Reading a Beta-Strand Surface: Antibody Mutations Against a Mycobacteriales Reductase Domain

Start with an arginine. It sits on a strand of the target among greasy neighbours, a lone positive charge that a binder can either answer or ignore. Around it lies a broad patch of leucine, isoleucine and valine, with acidic residues at the edges. What should an antibody bring to such a surface?

The target is a reductase C-terminal domain-containing protein from Mycobacteriales, and the chain shown may be one domain of it. The binder is an antibody Fv, made of VH and VL. Residues are numbered sequentially along each chain.

Target sequence: MPWFWSNQGDLRIQIVGVSDGHDDLVVRRSEDRITVLYYRDGVLIAADTVDNPRDHNAAKRALANGQTIDREAAADIEVPLKSLVRPV

Starting design: VH: EVKLVESGGGLVQPGGSRKLSCAASGFTIDIYMMAWVRQAPGKGPEWVAFIFPGINRKYYADTVTGRFTISRENAKNTLYLEMSSLRSEDTAMYYCARGLGPFLFRGVLGYWGQGTSVTVSS VL: DVVMTQTPLSLPVSLGDQASISCRSSQSLLLSNGITQLHWYLQKPGQSPKLLIYKVSNRASGVPDRFSGSGSGTDFTLKISRVEAEDLGVYFCSQSSFLPGTFGGGTKLEIK

Here is the predicted structure of the unmutated complex.
């Protein structure tokens, strides 16, 4: 599974999965952090983060285990992504 | 339809200043990587600056650091490049560009404007 | 910075010919996640560059299937199976595996 490929300057950019072919996405944003979750047919296929290692690690684990993250609930940034991991 | 329209170029003397604008339509610029890329006559394109999607973080080429400032105004859906201390080697066509998809900042420039020309000459 | 070297610099062809353009990078573009960020652009006279191929072999929207990309590591090729008049212009390869992204110097496809 493709995941995290580099740190760039003072930003912690972490990428897991391949977003090509997505048909939907969720943006989770706070002041200095952003997470973009990419879905195909309701199933998580990739995640991009800036300075959000908790979201990155949740997405990375879900993808590694062949799982997904609930699309609708993920829009609420107050809900930890770890709690939203679901079987496919 | 995605459109990018640059403006603000022209003739300027060495040491002068210019502010370029890029009006975007068909998408909201906030969550896309937005970039300025320039092309000197007869040469390949060169990355000048880009702004990260969703946060106020920026990257500049070494050749322009300290002299150029990229910014965006989300309410106007507009990207800017403020250029100061201009030199003859800054003469180029300046293109506004967007990443191929949302947050796909890996430098896959899927959409380009028509460009605006900046000529630095005495 | 990663240097991108294109050959040939100029490629004269007849309409209907197959064309092949080479791009070599100064270091491998393969990332640890298995992705190679090598792209191709076409710049027609008087126009801005347009994306043709991204990530080695994926055609951008609206790009005819006579365009194909291949390669790995440091060596990449763009092929046009049957050159048409609208294919004329300057082709640039570009890498975005490493910061800063860089472009090749271009290959001009022209009628002989």
């Amino acid at each position: 599974m493709p995941w995290f490929w580099s740190n760039q300057g003072d930003l912690r950019i972490q990428i897991v999965g391949v977003s090509d072919g997505h048909d939907d996405l969720v943006v989770r944003r706070s002041e200095d952090r952003i997470t973009v979750l990419y879905y195909r047919d309701g199933v998580l296929i990739a995640a991009d983060t800036v300075d959000n290692p908790r979201d990155h690690n949740a997405a990375k684990r879900a993808l590694a285990n062949g799982q997904t993250i609930d699309r609708e609930a993920a829009a609420d940034i107050e809900v930890p992504l770890k709690s939203l991991v679901r079987p496919v | 339809e995605v459109k990018l329209v640059e403006s603000g170029g022209g003739l300027v003397q060495p040491g002068g200043s210019r502010k370029l604008s890029c009006a975007a339509s068909g998408f909201t610029i906030d969550i896309y990587m937005m970039a300025w890329v320039r092309q000197a006559p007869g040469k390949g394109p060169e990355w000048v600056a880009f702004i990260f999607p969703g946060i106020n973080r920026k990257y500049y080429a070494d050749t322009v650091t300290g002299r150029f400032t990229i910014s965006r105004e989300n309410a106007k859906n507009t990207l800017y490049l403020e250029m100061s201390s201009l030199r003859s080697e800054d003469t180029a066509m300046y293109y506004c560009a967007r990443g191929l998809g949302p947050f796909l900042f890996r430098g896959v420039l899927g959409y380009w404007g028509q460009g605006t020309s900046v000529t630095v000459s005495s | 910075d990663v240097v991108m070297t294109q050959t040939p610099l100029s490629l004269p062809v007849s309409l209907g010919d197959q064309a092949s353009i080479s791009c070599r990078s100064s270091q491998s573009l393969l990332l640890s996640n298995g992705i190679t960020q090598l792209h191709w652009y076409l710049q027609k006279p008087g126009q801005s560059p347009k994306l043709l191929i991204y990530k080695v072999s994926n055609r951008a929207s609206g790009v005819p299937d006579r365009f194909s990309g291949s390669g790995s590591g440091t060596d990449f090729t763009l092929k046009i199976s049957r050159v048409e008049a609208e294919d004329l212009g300057v082709y640039f390869c570009s890498q975005s595996s490493f910061l800063p992204g860089t472009f090749g110097g271009g290959t001009k496809l022209e009628i002989k």

That arginine is the target's R29, and in the starting design D30 of VH forms a salt bridge with it. VH F103 covers the target's I34, V36 and V50, VH F52 sits on L11 and I13, and VH R57 pairs with the acids D10 and D51. On the light chain, VL K55 pairs with D20. Every structure here is modelled, and every change in binding is read from how a structure prediction model rates the variant's interface; nothing has been measured.

1. Position 106 lies in CDR-H3, and the step is VH R106T. Classify its effect on interface affinity: enhancing, neutral, or detrimental?
Result: Enhancing, by prediction, and T106 is carried forward. R106 rested on the target's I15; T106 has no steady contact. The whole pose shifts: F52 gains V50, I55 gains R33, and the backbone of G54 hydrogen-bonds to R29, while I31 loses V27 and F103 loses D48 and V50. Perhaps a long charged chain was a poor match for an isoleucine, and removing it let the loops resettle.

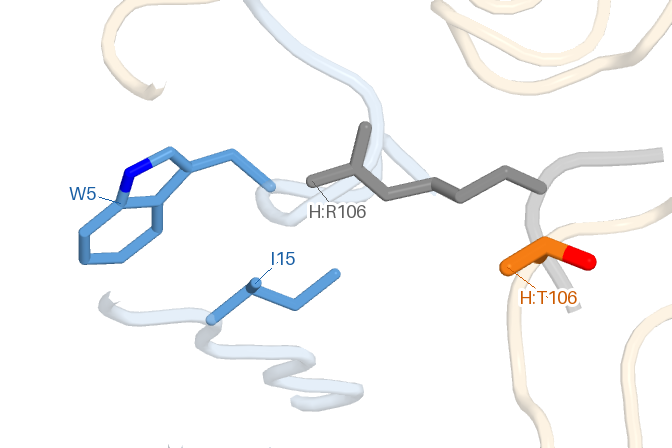
VH R106T beside the target's W5 and I15, with the old side chain in gray, the new one in orange and the target in blue. Throughout, dashed lines are the polar contacts of just the one model drawn; the text counts only contacts that most of the models share.

2. In CDR-H1, next door to D30, how would the mutation VH I31E change the interaction with the target?
Result: It would strengthen it, by a large predicted margin, and E31 joins T106 in the running best. Neither I31 in the shifted pose nor E31 holds a steady target contact; the one listed gain is F103 reaching L25. The contacts therefore explain little. One possibility is that an added negative charge suits the neighbourhood of R29.

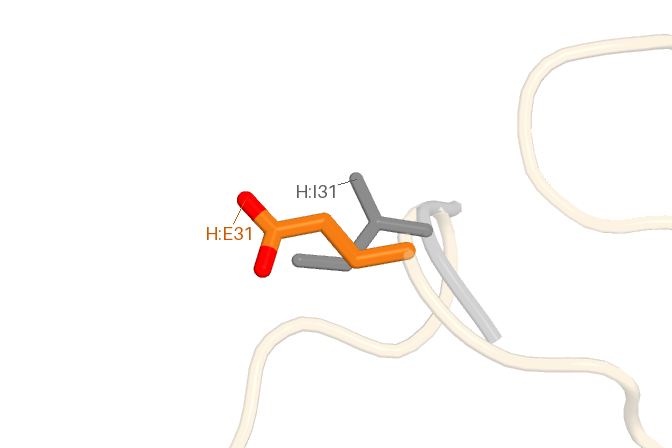
VH I31E, with no target residue close enough to be drawn.

3. Now the light chain, CDR-L1. Predict the direction in which VL N33R shifts affinity for the target.
Result: Downward; predicted affinity drops, and N33 stays. The N33 side chain hydrogen-bonds to the backbone of the target's G17. R33 only rests against G17, and F103 of VH loses L25. The likely cost is a compact polar group, replaced by a long charged one that does not keep the hydrogen bond.

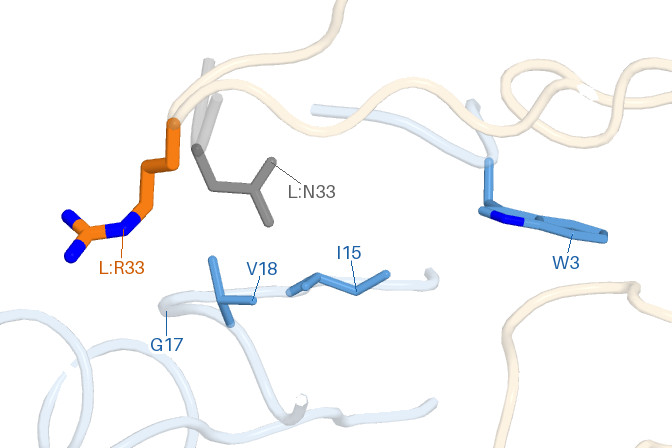
VL N33R near the target's W3, I15, G17 and V18.

4. Back to position 106, this time with a rigid residue. Is the VH T106P variant predicted to be the better binder here?
Result: No, predicted worse, so T106 remains. P106 does find a partner, the target's W3, which T106 lacked. Yet F103 loses L25 and F105 loses V36. Proline restricts the backbone, and that may disturb the neighbouring phenylalanines more than one new contact repays.

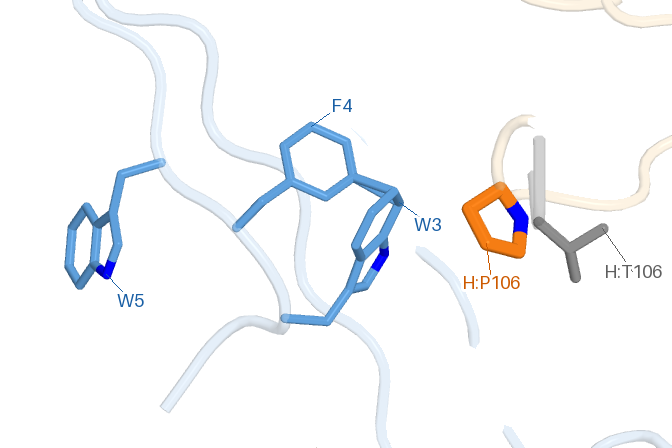
VH T106P near the target's W3, F4 and W5.

5. Y59, at the end of CDR-H2, lies against the target's Q8 and L11. What does the mutation VH Y59E do to the strength of the complex?
Result: Weakens it, according to the model, and Y59 is kept. E59 still touches L11 but loses Q8. A charged carboxylate is probably a poorer companion for leucine than an aromatic ring.

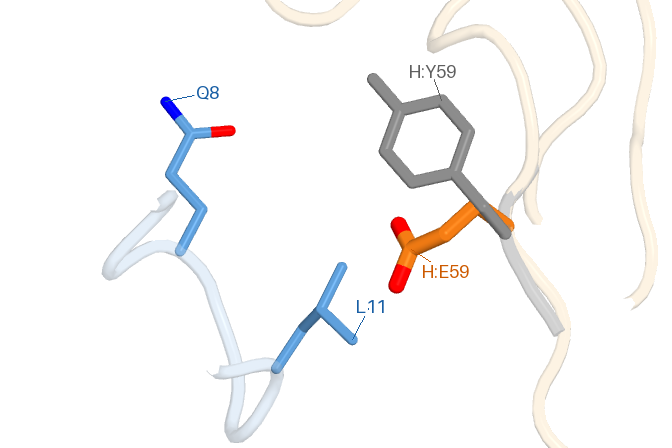
VH Y59E against the target's Q8 and L11.

6. F50 opens CDR-H2 without a steady target contact. Classify the effect of VH F50Y on interface affinity: enhancing, neutral, or detrimental?
Result: Detrimental, by prediction; F50 stays. Y50 has no steady contact either, and nothing else in the interface is listed as changing, so the contacts do not account for the loss. The only chemical difference is a hydroxyl, which hints that this spot prefers to be nonpolar.

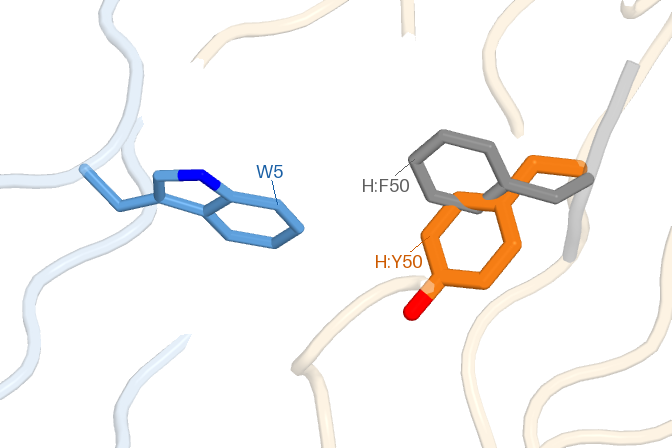
VH F50Y, with the target's W5 nearby.

7. F105 in CDR-H3 covers the target's I34, V36, D48 and V50. How would VH F105L change the interaction?
Result: It would weaken it, the model predicts, and F105 stays. L105 keeps only D48; all three hydrophobic partners go. Leucine is greasy too, but smaller and without a ring, so it probably covers less of the patch.

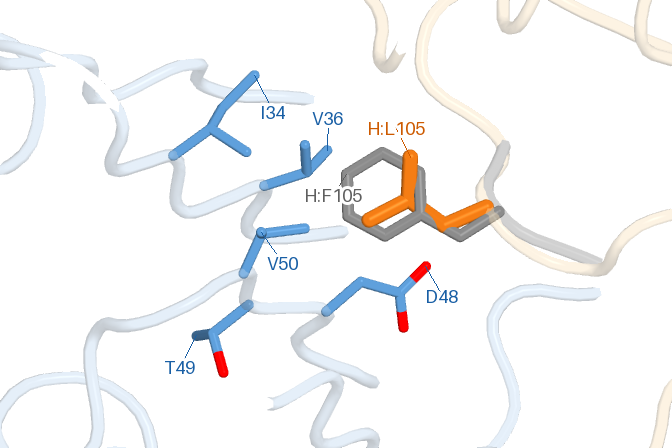
VH F105L over the target's I34, V36, D48, T49 and V50.

8. Between the two phenylalanines of CDR-H3 sits L104, which leans on the target's Y38. Predict the direction in which VH L104M shifts affinity.
Result: Downward; affinity is expected to drop, and L104 is retained. M104 makes only a faint contact with Y38. Further off, Y59 loses L11 and F103 loses L25. Methionine is similar in size but more flexible, and may settle less firmly against the tyrosine.

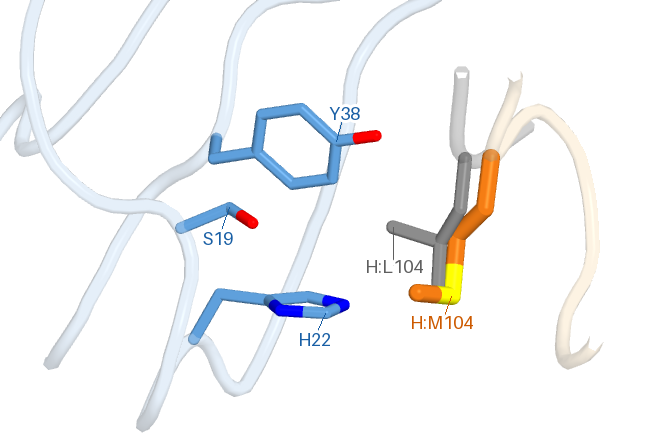
VH L104M near the target's S19, H22 and Y38.

9. Return to position 59 and remove only the hydroxyl. Is the VH Y59F variant predicted to be the better binder?
Result: No, predicted comparable, so the running best keeps Y59. F59 touches Q8 and L11 just as the tyrosine does. The ring seems to be what matters here, with the hydroxyl contributing little.

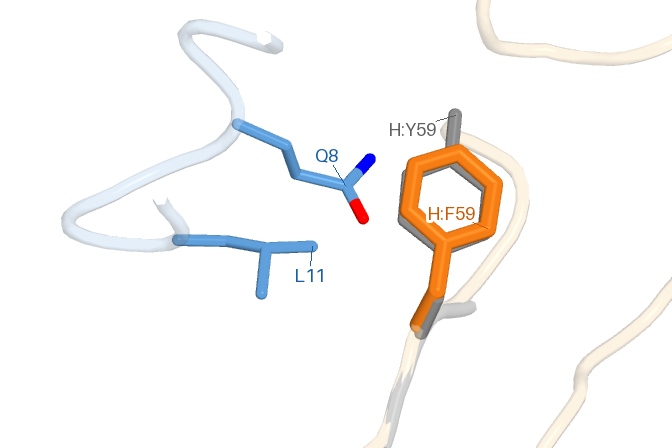
VH Y59F against the target's Q8 and L11.

10. F103 in CDR-H3 touches L25, V27, I34 and V36 of the target, and its backbone hydrogen-bonds to Y38. What does VH F103L do to the strength of the complex?
Result: Weakens it, by a large predicted margin; F103 stays. L103 keeps L25 alone, and the backbone bond to Y38 is gone. So are both links to R29, the salt bridge from D30 and the backbone bond from G54. The smaller side chain probably fills too little of this patch to hold the surrounding loops in place.

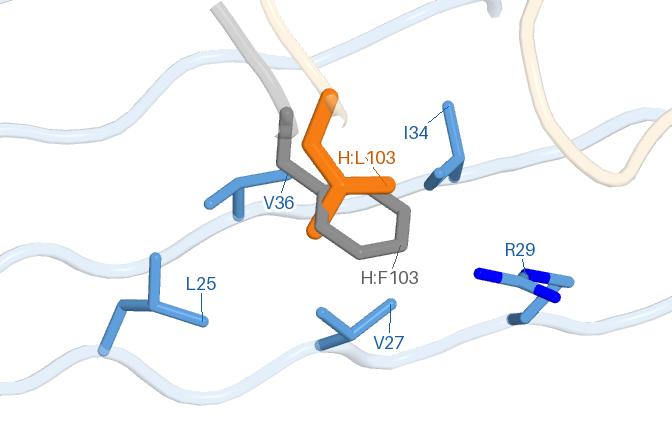
VH F103L near the target's L25, V27, R29, I34 and V36.

11. What if position 50 carries a positive charge? Classify the effect of VH F50R on interface affinity.
Result: Detrimental, by prediction, and F50 remains. As with the tyrosine, there is no steady contact before or after, so the contact list offers no explanation. A charge in place of an aromatic ring fits the idea that this spot favours nonpolar groups.

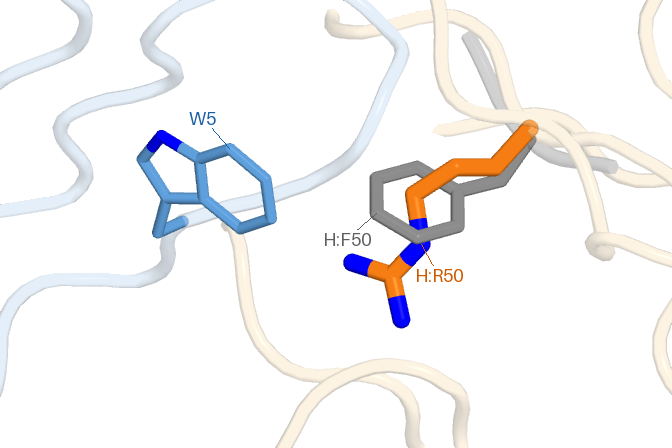
VH F50R, with the target's W5 nearby.

12. And a negative charge at the same place: how would VH F50D change the interaction with the target?
Result: It would weaken it, and the predicted loss is large; F50 stays. D50 makes no steady contact, while VL L31 gains the target's F4, which does not compensate. Aspartate is both small and charged, so it may fail this position on two counts.

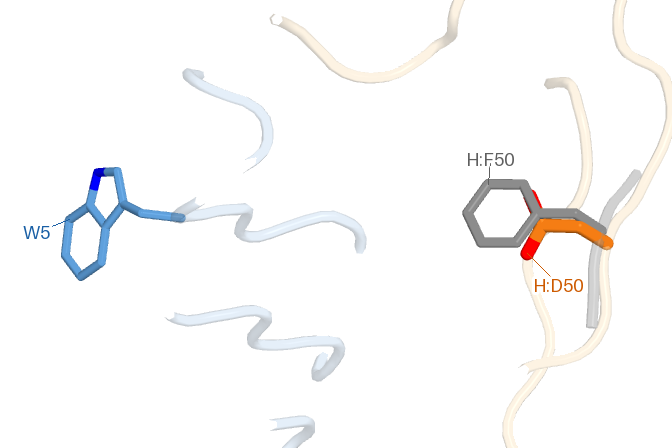
VH F50D, with the target's W5 nearby.

13. Histidine keeps a ring but is more polar. Predict the direction in which VH F103H shifts affinity for the target.
Result: Downward, and far; predicted affinity falls sharply, so F103 stays. H103 still touches L25, V27 and V36, but I34 and the backbone bond to Y38 are lost, and F105 lets go of V36. A ring alone seems insufficient: this patch appears to want a fully nonpolar one.

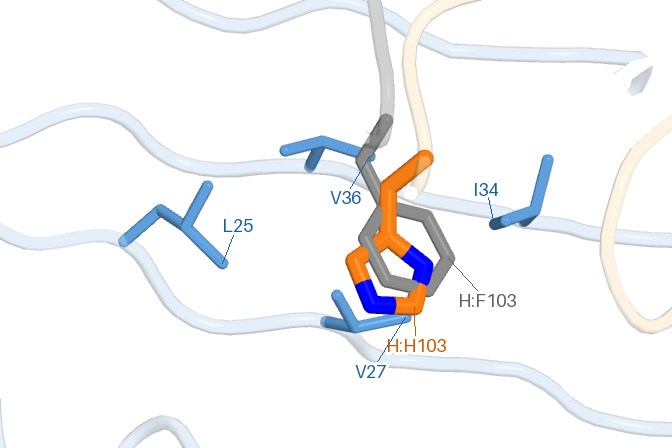
VH F103H near the target's L25, V27, I34 and V36.

14. F52 in CDR-H2 covers L11, I13 and V50. Is the larger VH F52W variant predicted to be the better binder here?
Result: No, predicted worse; F52 is kept. W52 touches the same three residues, but Y59 loses L11. The bulkier ring may crowd its neighbour.

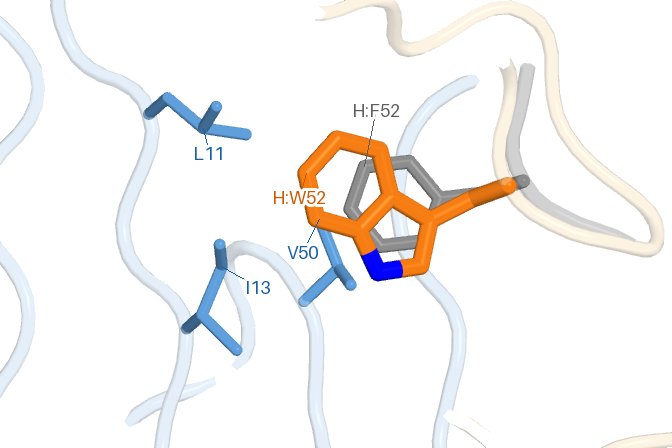
VH F52W over the target's L11, I13 and V50.

15. I55 in CDR-H2 touches D32, R33, I34 and V50. What does VH I55V, one carbon shorter, do to the strength of the complex?
Result: Weakens it, by the model's estimate, and I55 remains. V55 holds D32, R33 and I34 but no longer reaches V50, and F103 loses L25. The missing carbon plausibly explains the lost reach.

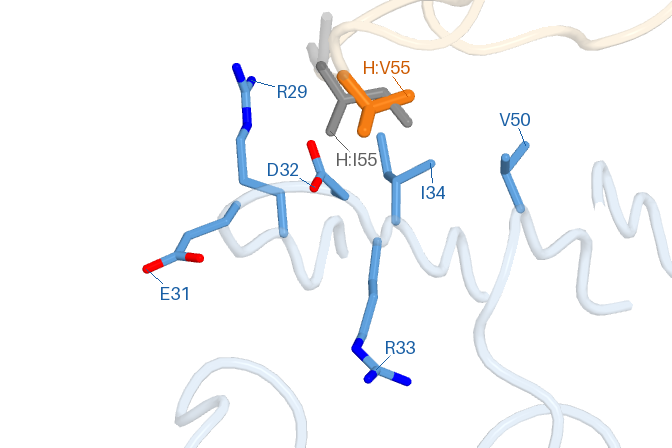
VH I55V near the target's R29, E31, D32, R33, I34 and V50.

16. In CDR-L3, L99 only grazes S6, L11 and I13 in the running best. Classify the effect of VL L99R on interface affinity.
Result: Detrimental, by prediction; L99 stays. R99 settles on the target's W3, and VH R57 gains D32, so contacts are added and the prediction still falls. Perhaps a charge is unwelcome beside L11 and I13.

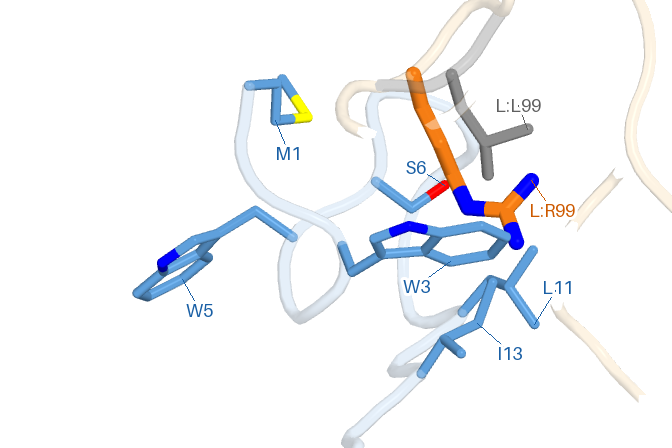
VL L99R near the target's M1, W3, W5, S6, L11 and I13.

17. G107 in CDR-H3 has no steady target contact. How would VH G107Y change the interaction with the target?
Result: It would weaken it, the model predicts, and G107 is kept. Y107 finds no steady contact, though R57 gains D32. The contacts do not explain the drop; glycine's flexibility may be needed for the loop's shape.

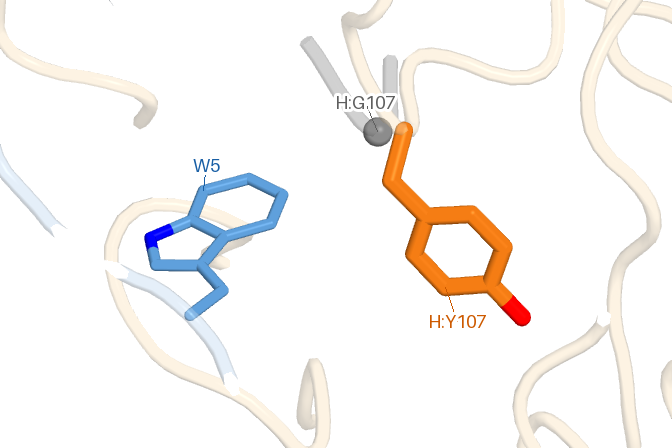
VH G107Y, with the target's W5 nearby.

The overall best is therefore the starting design with two VH mutations, R106T and I31E. It is predicted to bind far better than the start, though the model is only moderately confident in its interface.

Final design: VH: EVKLVESGGGLVQPGGSRKLSCAASGFTIDEYMMAWVRQAPGKGPEWVAFIFPGINRKYYADTVTGRFTISRENAKNTLYLEMSSLRSEDTAMYYCARGLGPFLFTGVLGYWGQGTSVTVSS VL: DVVMTQTPLSLPVSLGDQASISCRSSQSLLLSNGITQLHWYLQKPGQSPKLLIYKVSNRASGVPDRFSGSGSGTDFTLKISRVEAEDLGVYFCSQSSFLPGTFGGGTKLEIK

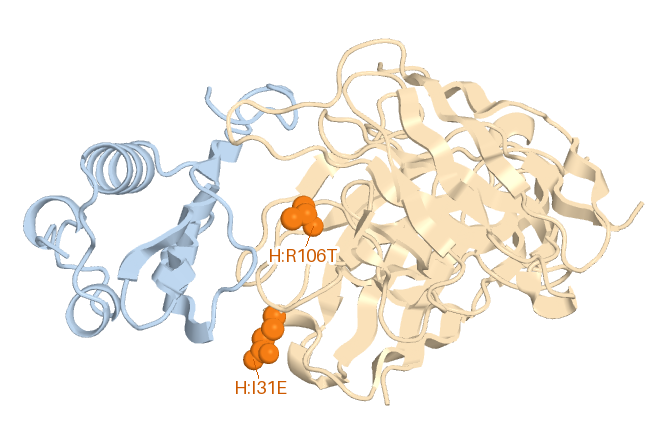
The whole final complex, with the target in pale blue, the binder in pale orange and the side chains that differ from the start as orange spheres.

What does this target want from a binder? The predictions favor a nonpolar aromatic core from CDR-H3. F103 covers L25, V27, I34 and V36, and neither leucine nor histidine replaces it; F105 covers I34, V36, D48 and V50, and leucine falls short. L104 belongs against Y38, where methionine does less well.

In CDR-H2, position 52 favors phenylalanine over tryptophan, position 55 the full length of isoleucine, and position 59 an aromatic ring, with or without its hydroxyl. Position 50 favors phenylalanine over every polar or charged substitute tried, for reasons the contacts do not show.

Charge pays at the edges: D30 with R29, R57 with D10 and D51, and VL K55 with D20. E31 helps in the predictions, though its mechanism is unclear. In VL, N33 suits the backbone of G17 better than arginine does.

Avoid charge at VL position 99, bulk at VH position 107, and arginine or proline at VH position 106, where threonine is favored. And do not simply count contacts: several variants gained one and were still predicted to bind worse.